# Walking a Three-Helix Minibinder Across a DNA-Repair Protein

## The starting design and how it sits

The target is methylated-DNA--[protein]-cysteine S-methyltransferase from Erysipelothrix, a member of a family that repairs alkylated DNA by moving the alkyl group onto one of its own cysteines. The binder is a 64-residue minibinder built from three helices.

Target sequence: MKYTEFKHGDLILYLVKDGDALCYLGNDIDEMHTMFPNALVSSDAFQIECEQLTEYFDGKRKAFTLDLQPKGTAFQESVWNILNSIPFGTAVTYSDVAEKLGDKKKVRAVASAIGKNPIMIITPCHRVLGKDGKLHGFRGGLAMKSTLLNHESITH

Starting binder sequence: QEELEEEDVEEFAELALKFHKKYGLDPEQDEKIEVLWDEIPPKEFFKFLKNPKRSIKRVKELLQ

Here is the predicted structure of the unmutated complex.
Amino acid sequence: MKYTEFKHGDLILYLVKDGDALCYLGNDIDEMHTMFPNALVSSDAFQIECEQLTEYFDGKRKAFTLDLQPKGTAFQESVWNILNSIPFGTAVTYSDVAEKLGDKKKVRAVASAIGKNPIMIITPCHRVLGKDGKLHGFRGGLAMKSTLLNHESITH
Amino acid sequence: QEELEEEDVEEFAELALKFHKKYGLDPEQDEKIEVLWDEIPPKEFFKFLKNPKRSIKRVKELLQ
């Protein structure tokens, strides 16, 4: 496994890939090292990922074309796949995601899986909001969720 | 059967995230807890939101 640091202004992110597929993007270096203790630094391995992230934050990219391999349970991965279909600038509710899975009664399980999203930003868990518009449950912290929502002009 | 309100689900998401960050469940534990989250009664769920330490204790009891 390989990892790199991505910087954009004051923003610092960490990426991990296994082979050619991204398996982590987060803002907590201790979390990354705990999850991937054997990952070795290799900035050369992340040229495409870092380019697309720069374009996203510069307002030039609204969708990612990257290979993803998040590690989770079958249920978690199904939830994350649904998140990948939420367009830039669009918000949905936790109930909307549960309904797309075919079981509106699994809303808490869906909320838990969304919170465990290992690849923030690219798998857009920040686009899942509550009915009251208040921010809850974001792995990168609520300040980061607000930053991403403001970047995409999503009212919250 | 009482249905969970959307607002309660958002507060649950925050609790679940705090639990995962603090206790670092492994994949086998994640599979067990997945089926339990929606079995917690809504009234008990509200108590969980007010008492984070009790919420973590309750989840661990359900995993046993």
């Amino acid at each position: 496994m390989k990892y790199t640091e991505f910087k954009h202004g004051d923003l610092i992110l960490y990426l991990v890939k296994d082979g050619d597929a991204l398996c982590y993007l987060g803002n907590d270096i201790d979390e990354m090292h705990t999850m991937f203790p054997n990952a070795l630094v290799s900035s050369d391995a992340f040229q495409i990922e870092c380019e697309q992230l720069t374009e996203y934050f510069d307002g030039k990219r609204k969708a990612f074309t990257l290979d993803l391999q998040p590690k989770g349970t079958a249920f978690q991965e199904s939830v994350w796949n649904i998140l990948n279909s939420i367009p830039f600038g669009t918000a949905v509710t936790y109930s909307d995601v549960a309904e797309k899975l075919g079981d509106k009664k699994k809303v808490r399980a869906v909320a838990s899986a969304i919170g465990k999203n290992p690849i923030m930003i690219i798998t857009p868990c920040h686009r899942v909001l509550g009915k009251d518009g208040k921010l809850h449950g974001f792995r990168g912290g609520l300040a980061m969720k607000s930053t991403l929502l403001n970047h995409e002009s999503i009212t919250h | 059967q009482e249905e969970l309100e959307e607002e309660d689900v958002e507060e649950f998401a925050e609790l679940a995230l705090k639990f995962h960050k603090k206790y670092g469940l492994d994949p086998e534990q994640d599979e067990k807890i997945e089926v339990l989250w929606d079995e917690i009664p809504p009234k008990e769920f509200f108590k969980f939101l007010k008492n984070p330490k009790r919420s973590i204790k309750r989840v661990k009891e359900l995993l046993q």

Every structure and every verdict on binding described here was computed; nothing was measured.

In the starting model, helix 1 of the binder did most of the work. Near its beginning, E6 and E10 reached the target's Y94, S95, G130 and H136. In its middle, V9, F12, A13 and A16 lay against the target's Y94, V107, R108 and S112. Toward its end, L17 and K21 met the target's G137, F138 and R139. Helix 2 ran along another strip, with E34 near the target's T73 and F75, D30 at K116, and W37 and D38 at K106 to S112. Helix 3 added little beyond F45 against R108.

Each variant below changed the binder only, and was compared with the incumbent, the best design up to that point.

## Helix 2 and the middle of helix 1

The first variant combined H20Y+E28N+D30Q+E34R. In the starting design, H20 packed against the target's K116, D30 formed a salt bridge with that same lysine, E34 hydrogen-bonded to T73 and packed on T73 and F75, and E28 had no steady contact. Predicted binding was reduced, and the starting design remained the incumbent. The model did not settle on a pose, so there are no new contacts to read. Losing the negative charges opposite K116 may have contributed, but four changes came together and none can be blamed alone.

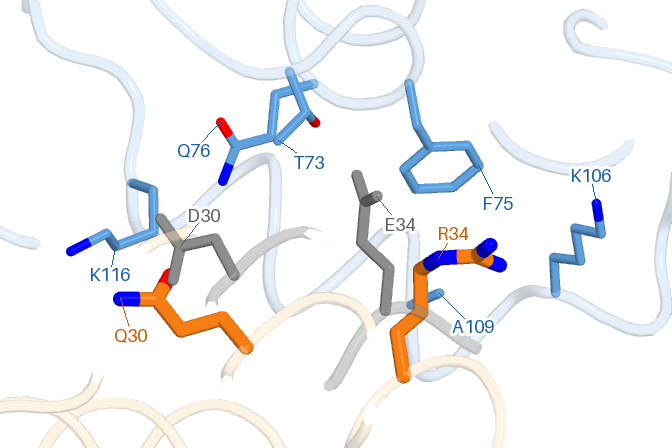
D30Q and E34R in orange, the old side chains in gray, and the target's T73, F75, Q76, K106, A109 and K116 in blue. Here and below, any dashes link polar atoms that lie close in one sampled model; the text goes by what most predictions agree on, which may be fewer bonds.

Next came A16S, a small change in helix 1 where the alanine packed on the target's S112. Predicted binding was essentially unchanged, and the change was not kept. S16 gained a hydrogen bond to S112, but W37 lost its own bond to that serine, and E10 and K21 each lost a contact. The new bond was probably offset by those losses.

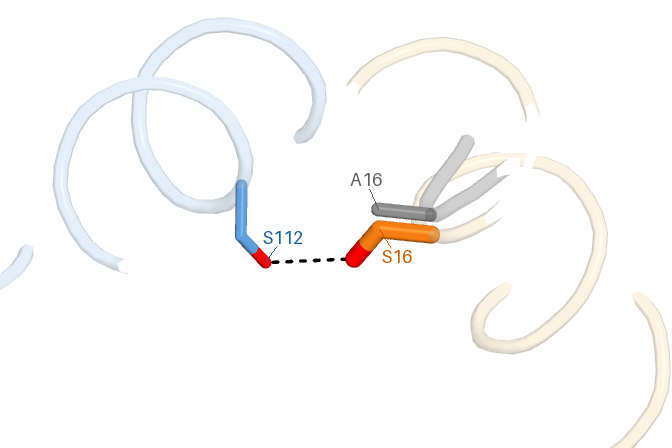
A16S beside the target's S112.

The third variant was A13I+D30N+E31R+D38N. A13 had packed on the target's Y94, E31 on T73, and D30 had bridged to K116. D38 had packed on K106 and R108 while its side chain hydrogen-bonded to the backbone of V107, R108 and A109. Predicted affinity fell, and the incumbent stood. Again no settled pose emerged. D30N removed a charge facing a lysine, a plausible cost, but the four changes cannot be separated.

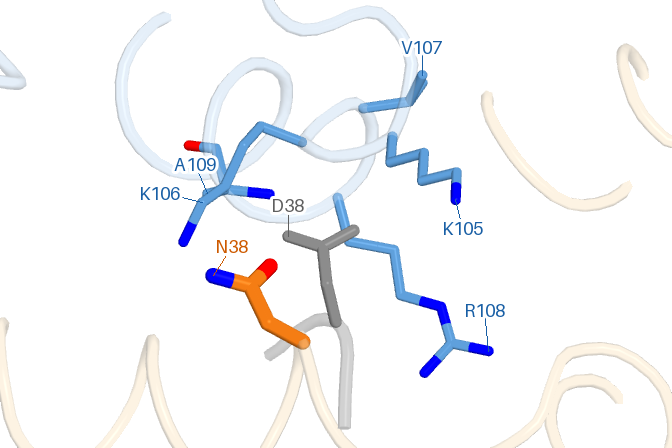
D38N laid onto the earlier design's pose, near the target's K105, K106, V107, R108 and A109.

## The N-terminal loop and the first half of helix 1

E11D shortened an acid that only grazed the target's H136. Predicted affinity held level, and the incumbent did not change. D11 grazed H136 in the same way; with so little contact to begin with, a side chain shorter by one carbon had little to alter.

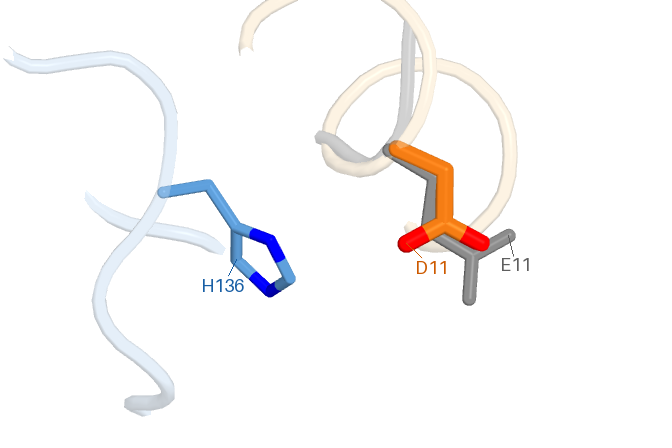
E11D near the target's H136.

E3V replaced a charged residue in the loop before helix 1, where E3 touched nothing steadily. The prediction was again about the same, and the change was dropped. V3 made no steady contact either, which fits a position outside the working interface.

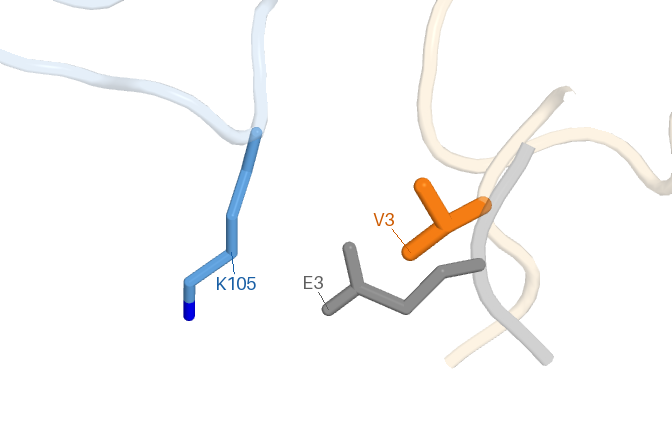
E3V, with the target's K105 as the nearest residue drawn.

F12N put a small polar amide where a phenylalanine had packed on the target's R108. Predicted binding was reduced, and F12 stayed. No settled pose was modelled. Since this was the only change, the loss belongs to it, and the likely reason is the missing aromatic bulk against R108.

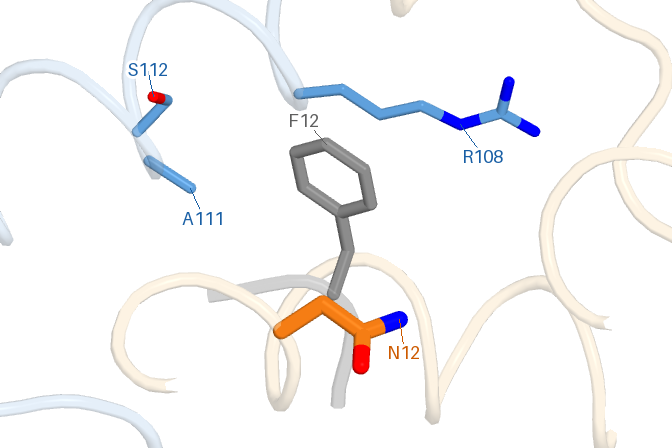
F12N facing the target's R108, A111 and S112.

E10D also shortened an acid, but this one was busy: E10 packed on the target's Y94, G130 and H136, and hydrogen-bonded to H136 and to the backbone of G130 and K131, all while sitting close to the like-charged D132. Predicted affinity rose, and E10D joined the incumbent. Yet D10 kept only its packing on G130 and H136 and its closeness to D132. Small gains appeared elsewhere, at L25 and P27, but the contacts do not really explain the improvement.

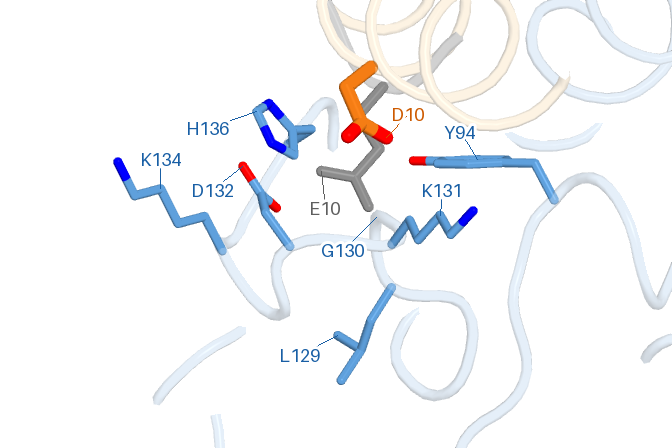
E10D among the target's Y94, L129, G130, K131, D132, K134 and H136.

## From S95 to the R108 backbone

The next variant paired E6Y+I40M. E6 had hydrogen-bonded to the target's S95 and packed on K131, while I40 used its backbone to hydrogen-bond to R108. Predicted binding dropped sharply, and the pair was rejected. No stable pose was found. Tyrosine cannot supply the negative charge that E6 held near K131, which may matter, though the share owed to I40M is unknown.

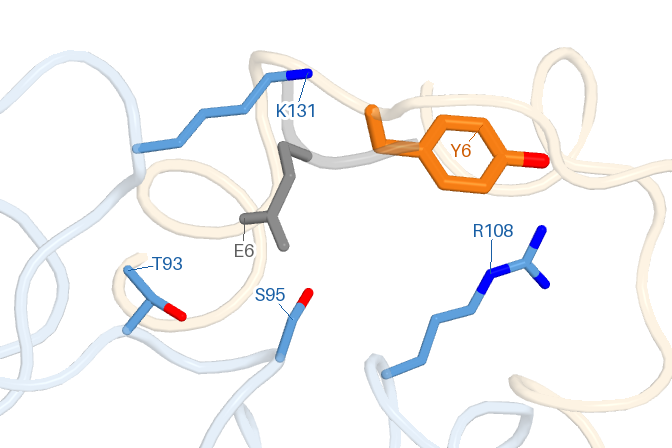
E6Y near the target's T93, S95, R108 and K131.

D38A tested helix 2 on its own. D38 packed on the target's K106, and its side chain hydrogen-bonded to the backbone of R108 and A109. Predicted affinity fell by a large margin, so D38 was retained. The pose was lost. Alanine has no polar group with which to replace those hydrogen bonds, and that is the simplest reading.

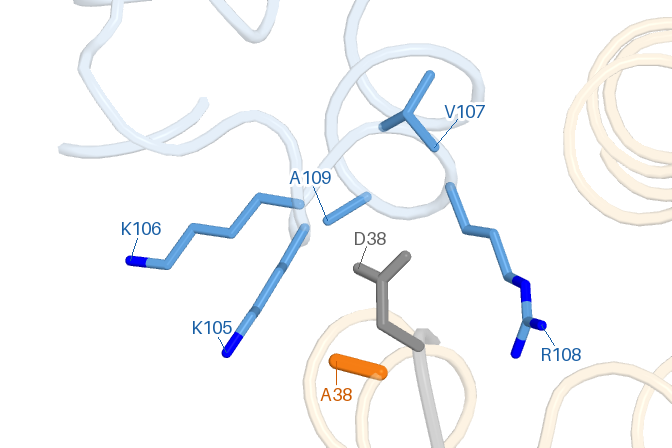
D38A beside the target's K105, K106, V107, R108 and A109.

## Both ends of helix 1 and the R108 edge

V9L+L17W enlarged two hydrophobic residues on helix 1. V9 had packed on the target's Y94 and V107, and L17 on G137, F138 and R139. Predicted binding improved, and both changes were carried forward. L9 now also reached R108 and A111. W17 turned to a different set of neighbors, packing on the target's E31, M35, G115, K116 and R139 and hydrogen-bonding to E31. Greater nonpolar surface probably helped, but the pair was never split.

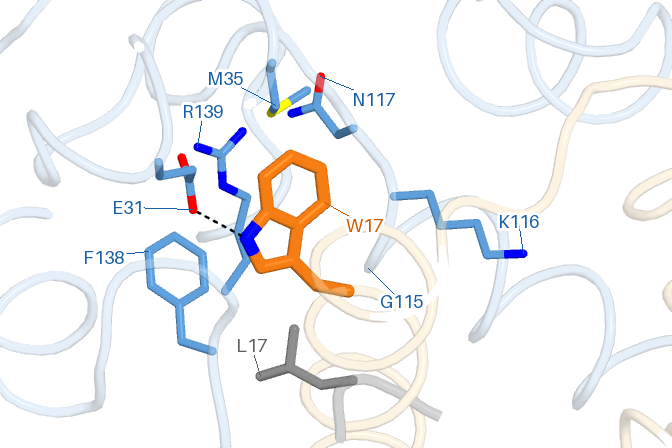
L17W among the target's E31, M35, G115, K116, N117, F138 and R139.

P42D placed an acid at the start of helix 3, where P42 only brushed the target's R108. Predicted binding was unchanged, and the proline stayed. D42 did form a salt bridge with R108, but E5 of the binder lost the one it had made with the same arginine. One bridge seems to have been traded for another.

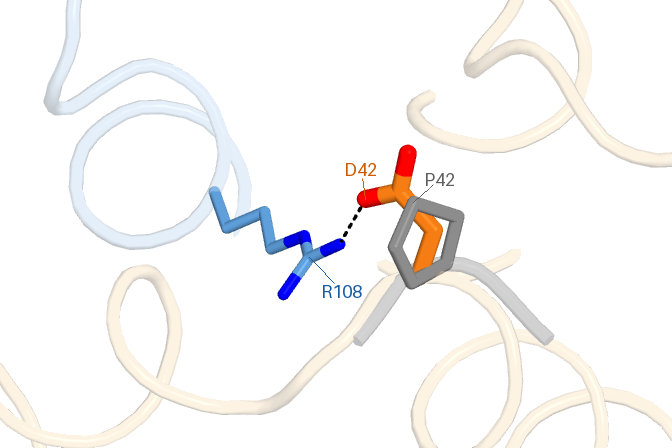
P42D facing the target's R108.

A broader variant followed: D10E+E34D+D38N+I40L. D10 touched the target's Y94, H136 and G137 and bridged to K145; E34 held T73 and F75; D38 hydrogen-bonded to the backbone of V107, R108 and A109; I40 met R108 through its backbone. Predicted affinity rose, and all four changes entered the incumbent. E10 kept the K145 bridge and added contacts with G130 and L135. D34 shifted to S112, A109 and K116. N38 still hydrogen-bonded to the backbone of R108 and A109, and L40 kept its backbone bond. The longer acid's wider reach may have helped, but credit cannot be divided among the four.

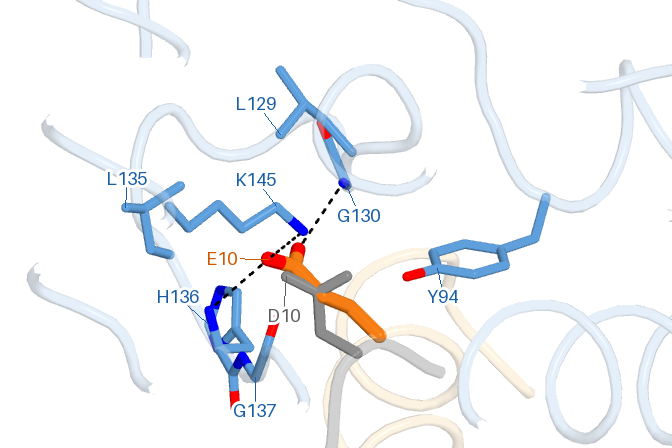
D10E near the target's Y94, L129, G130, L135, H136, G137 and K145.

## The Y94 side and the S112 side

L9E+E10D revisited two neighbors. L9 packed on the target's Y94, V107, R108 and A111, while E10 packed on Y94, L135, H136 and G137, bridged to K145 and hydrogen-bonded to the backbone of G130 and H136. Predicted binding was reduced, and the incumbent held. E9 no longer packed on R108 or A111; D10 kept K145 but lost G130 and L135, and E6 let go of T93 and Y94. A charged side chain probably suits the leucine's nonpolar setting poorly, though E10D may share the cost.

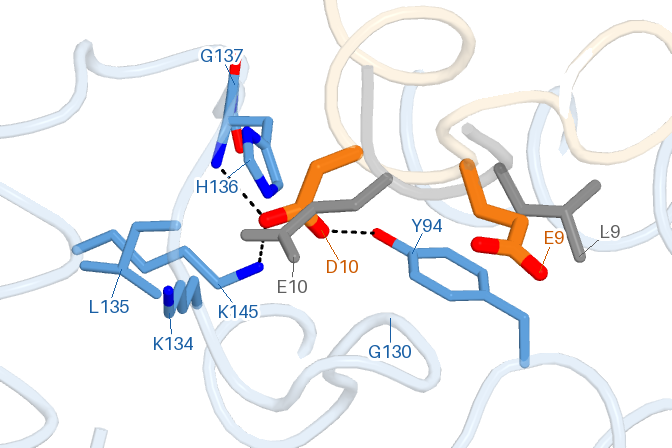
L9E and E10D near the target's Y94, G130, K134, L135, H136, G137 and K145.

H20K was tested alone, replacing the histidine that packed on the target's K116. Predicted affinity rose, and K20 was adopted. It hydrogen-bonded to S112, as W37 now did too, while K21 gained a salt bridge with the target's D28. D34 lost its bridge to K116. Lysine's long, flexible chain probably made S112 reachable.

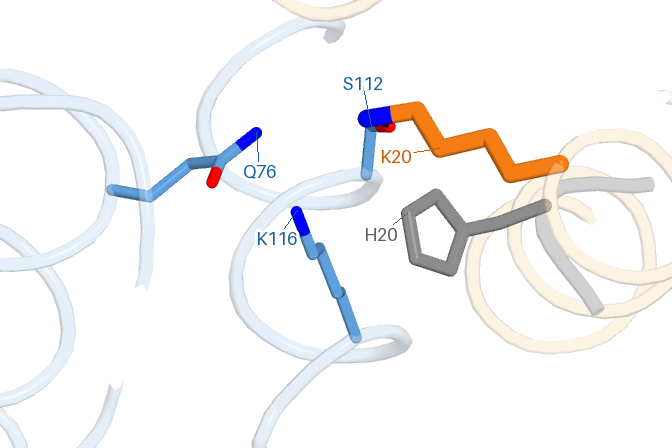
H20K near the target's Q76, S112 and K116.

## Around R108, and out to the flanks

F12Y added one hydroxyl to the ring that packed on the target's R108, A111 and S112. Predicted binding was reduced, and the phenylalanine stayed. Y12 packed on the same three residues, but its hydroxyl gained no hydrogen bond, and W37 lost its bond to S112. A polar group with no partner is a likely drawback here.

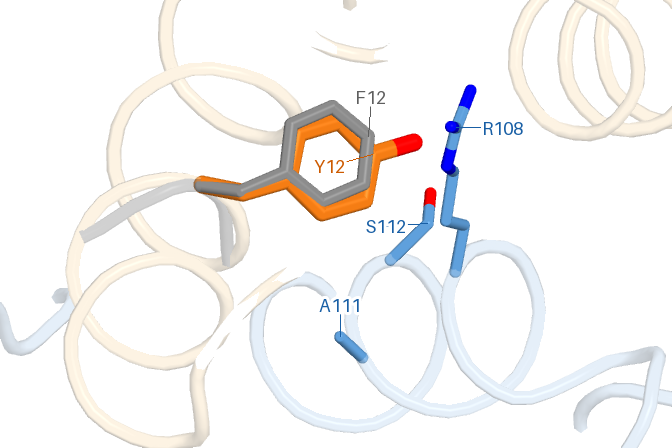
F12Y against the target's R108, A111 and S112.

F12Y+A16S then joined that change to the serine seen earlier, at the alanine packing on S112. Predicted affinity fell heavily, and neither change was kept. Both new residues packed where the old ones had, but S16 formed no hydrogen bond this time, and D34, W37 and N38 each lost one. Two added hydroxyls without partners may explain part of the drop.

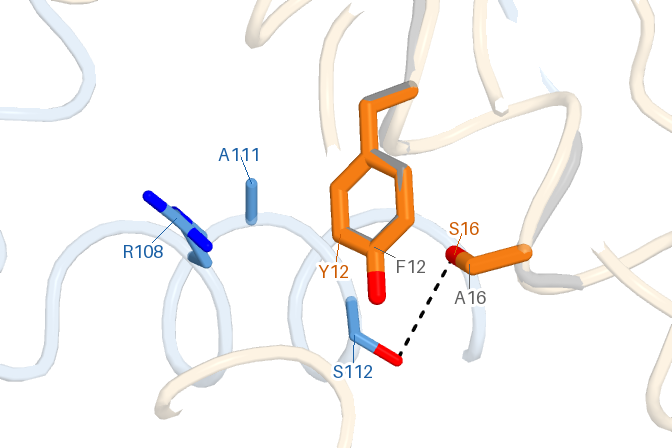
F12Y and A16S beside the target's R108, A111 and S112.

E14K+W17L+D30Q+D34Q altered both helices. E14 packed on the target's G137 and F138 and hydrogen-bonded to the backbone of F138; W17 packed on E31, M35, G115, K116 and R139; D30 bridged to K116 and hydrogen-bonded to Q76; D34 hydrogen-bonded to Q76 and S112. The predicted loss was large, and the incumbent survived. No settled pose remained. Shedding aromatic surface and acidic charge together is a reasonable suspect, but the variant isolates neither.

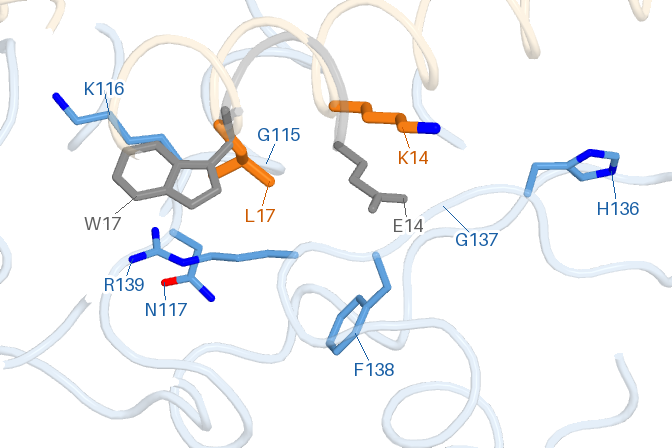
E14K and W17L laid onto the earlier design's pose, near the target's G115, K116, N117, H136, G137, F138 and R139.

E7S+P41S trimmed a contact-rich acid and a loop proline that barely met the target's R108. E7 had packed on G130, D132 and H136 and hydrogen-bonded to the backbone of K131 and D132. Predicted binding was unchanged, and the incumbent was left as it was. S7 kept only H136, and S41 still just brushed R108. E7's contacts may have been worth little because it also sat near the like-charged D132.

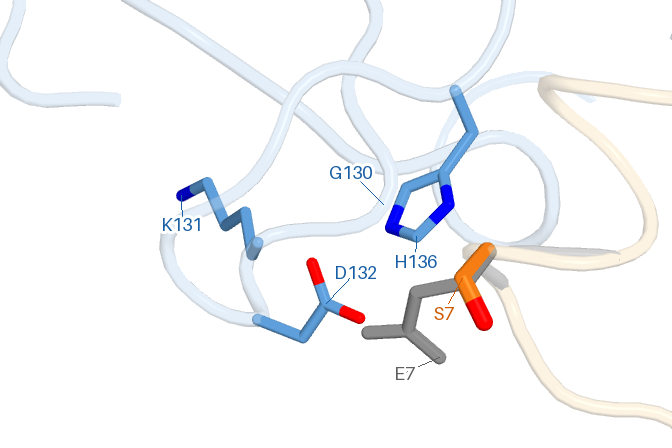
E7S near the target's G130, K131, D132 and H136.

## The best design overall

The last incumbent is the best of the series. It differs from the start by V9L+L17W+H20K+E34D+D38N+I40L, with position 10 back to its original glutamate. Its predicted affinity is far higher than that of the starting design.

Final binder sequence: QEELEEEDLEEFAELAWKFKKKYGLDPEQDEKIDVLWNELPPKEFFKFLKNPKRSIKRVKELLQ

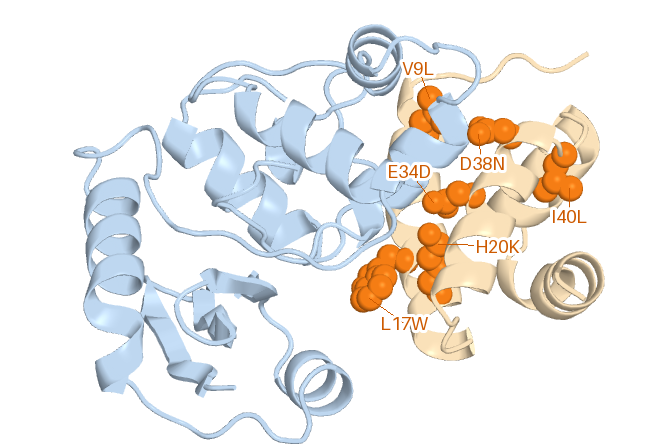
The whole final complex, target in pale blue and binder in pale orange, with the side chains that differ from the start as orange spheres.

## What this target wants from a binder

The predictions favor a nonpolar stripe along helix 1. Position 12 has the clearest evidence: phenylalanine against the target's R108, A111 and S112 beat both asparagine and tyrosine when each was tried alone. Leucine at 9 and tryptophan at 17 appear to extend the stripe, though both were only ever tested alongside other changes.

Around it, polar side chains need matching partners. Position 38 needs a side chain that can hydrogen-bond to the backbone of R108 and A109; alanine failed badly in the computation, while asparagine appeared in both a losing and a winning group. Position 20 favors lysine, which reaches S112. Position 10 favors an acid, but the better length seems to depend on its surroundings. Acids at 30 and 34 suit the stretch around Q76, S112 and K116, and every variant that neutralized or reversed them lost predicted affinity, always in company with other changes.

Positions 3 and 11 look tolerant, as do 7, 41 and 42, so they offer little leverage. What the predictions advise against is polarity within the nonpolar stripe, the loss of hydrogen-bonding ability at 38 and, more tentatively, the removal of acids facing K116.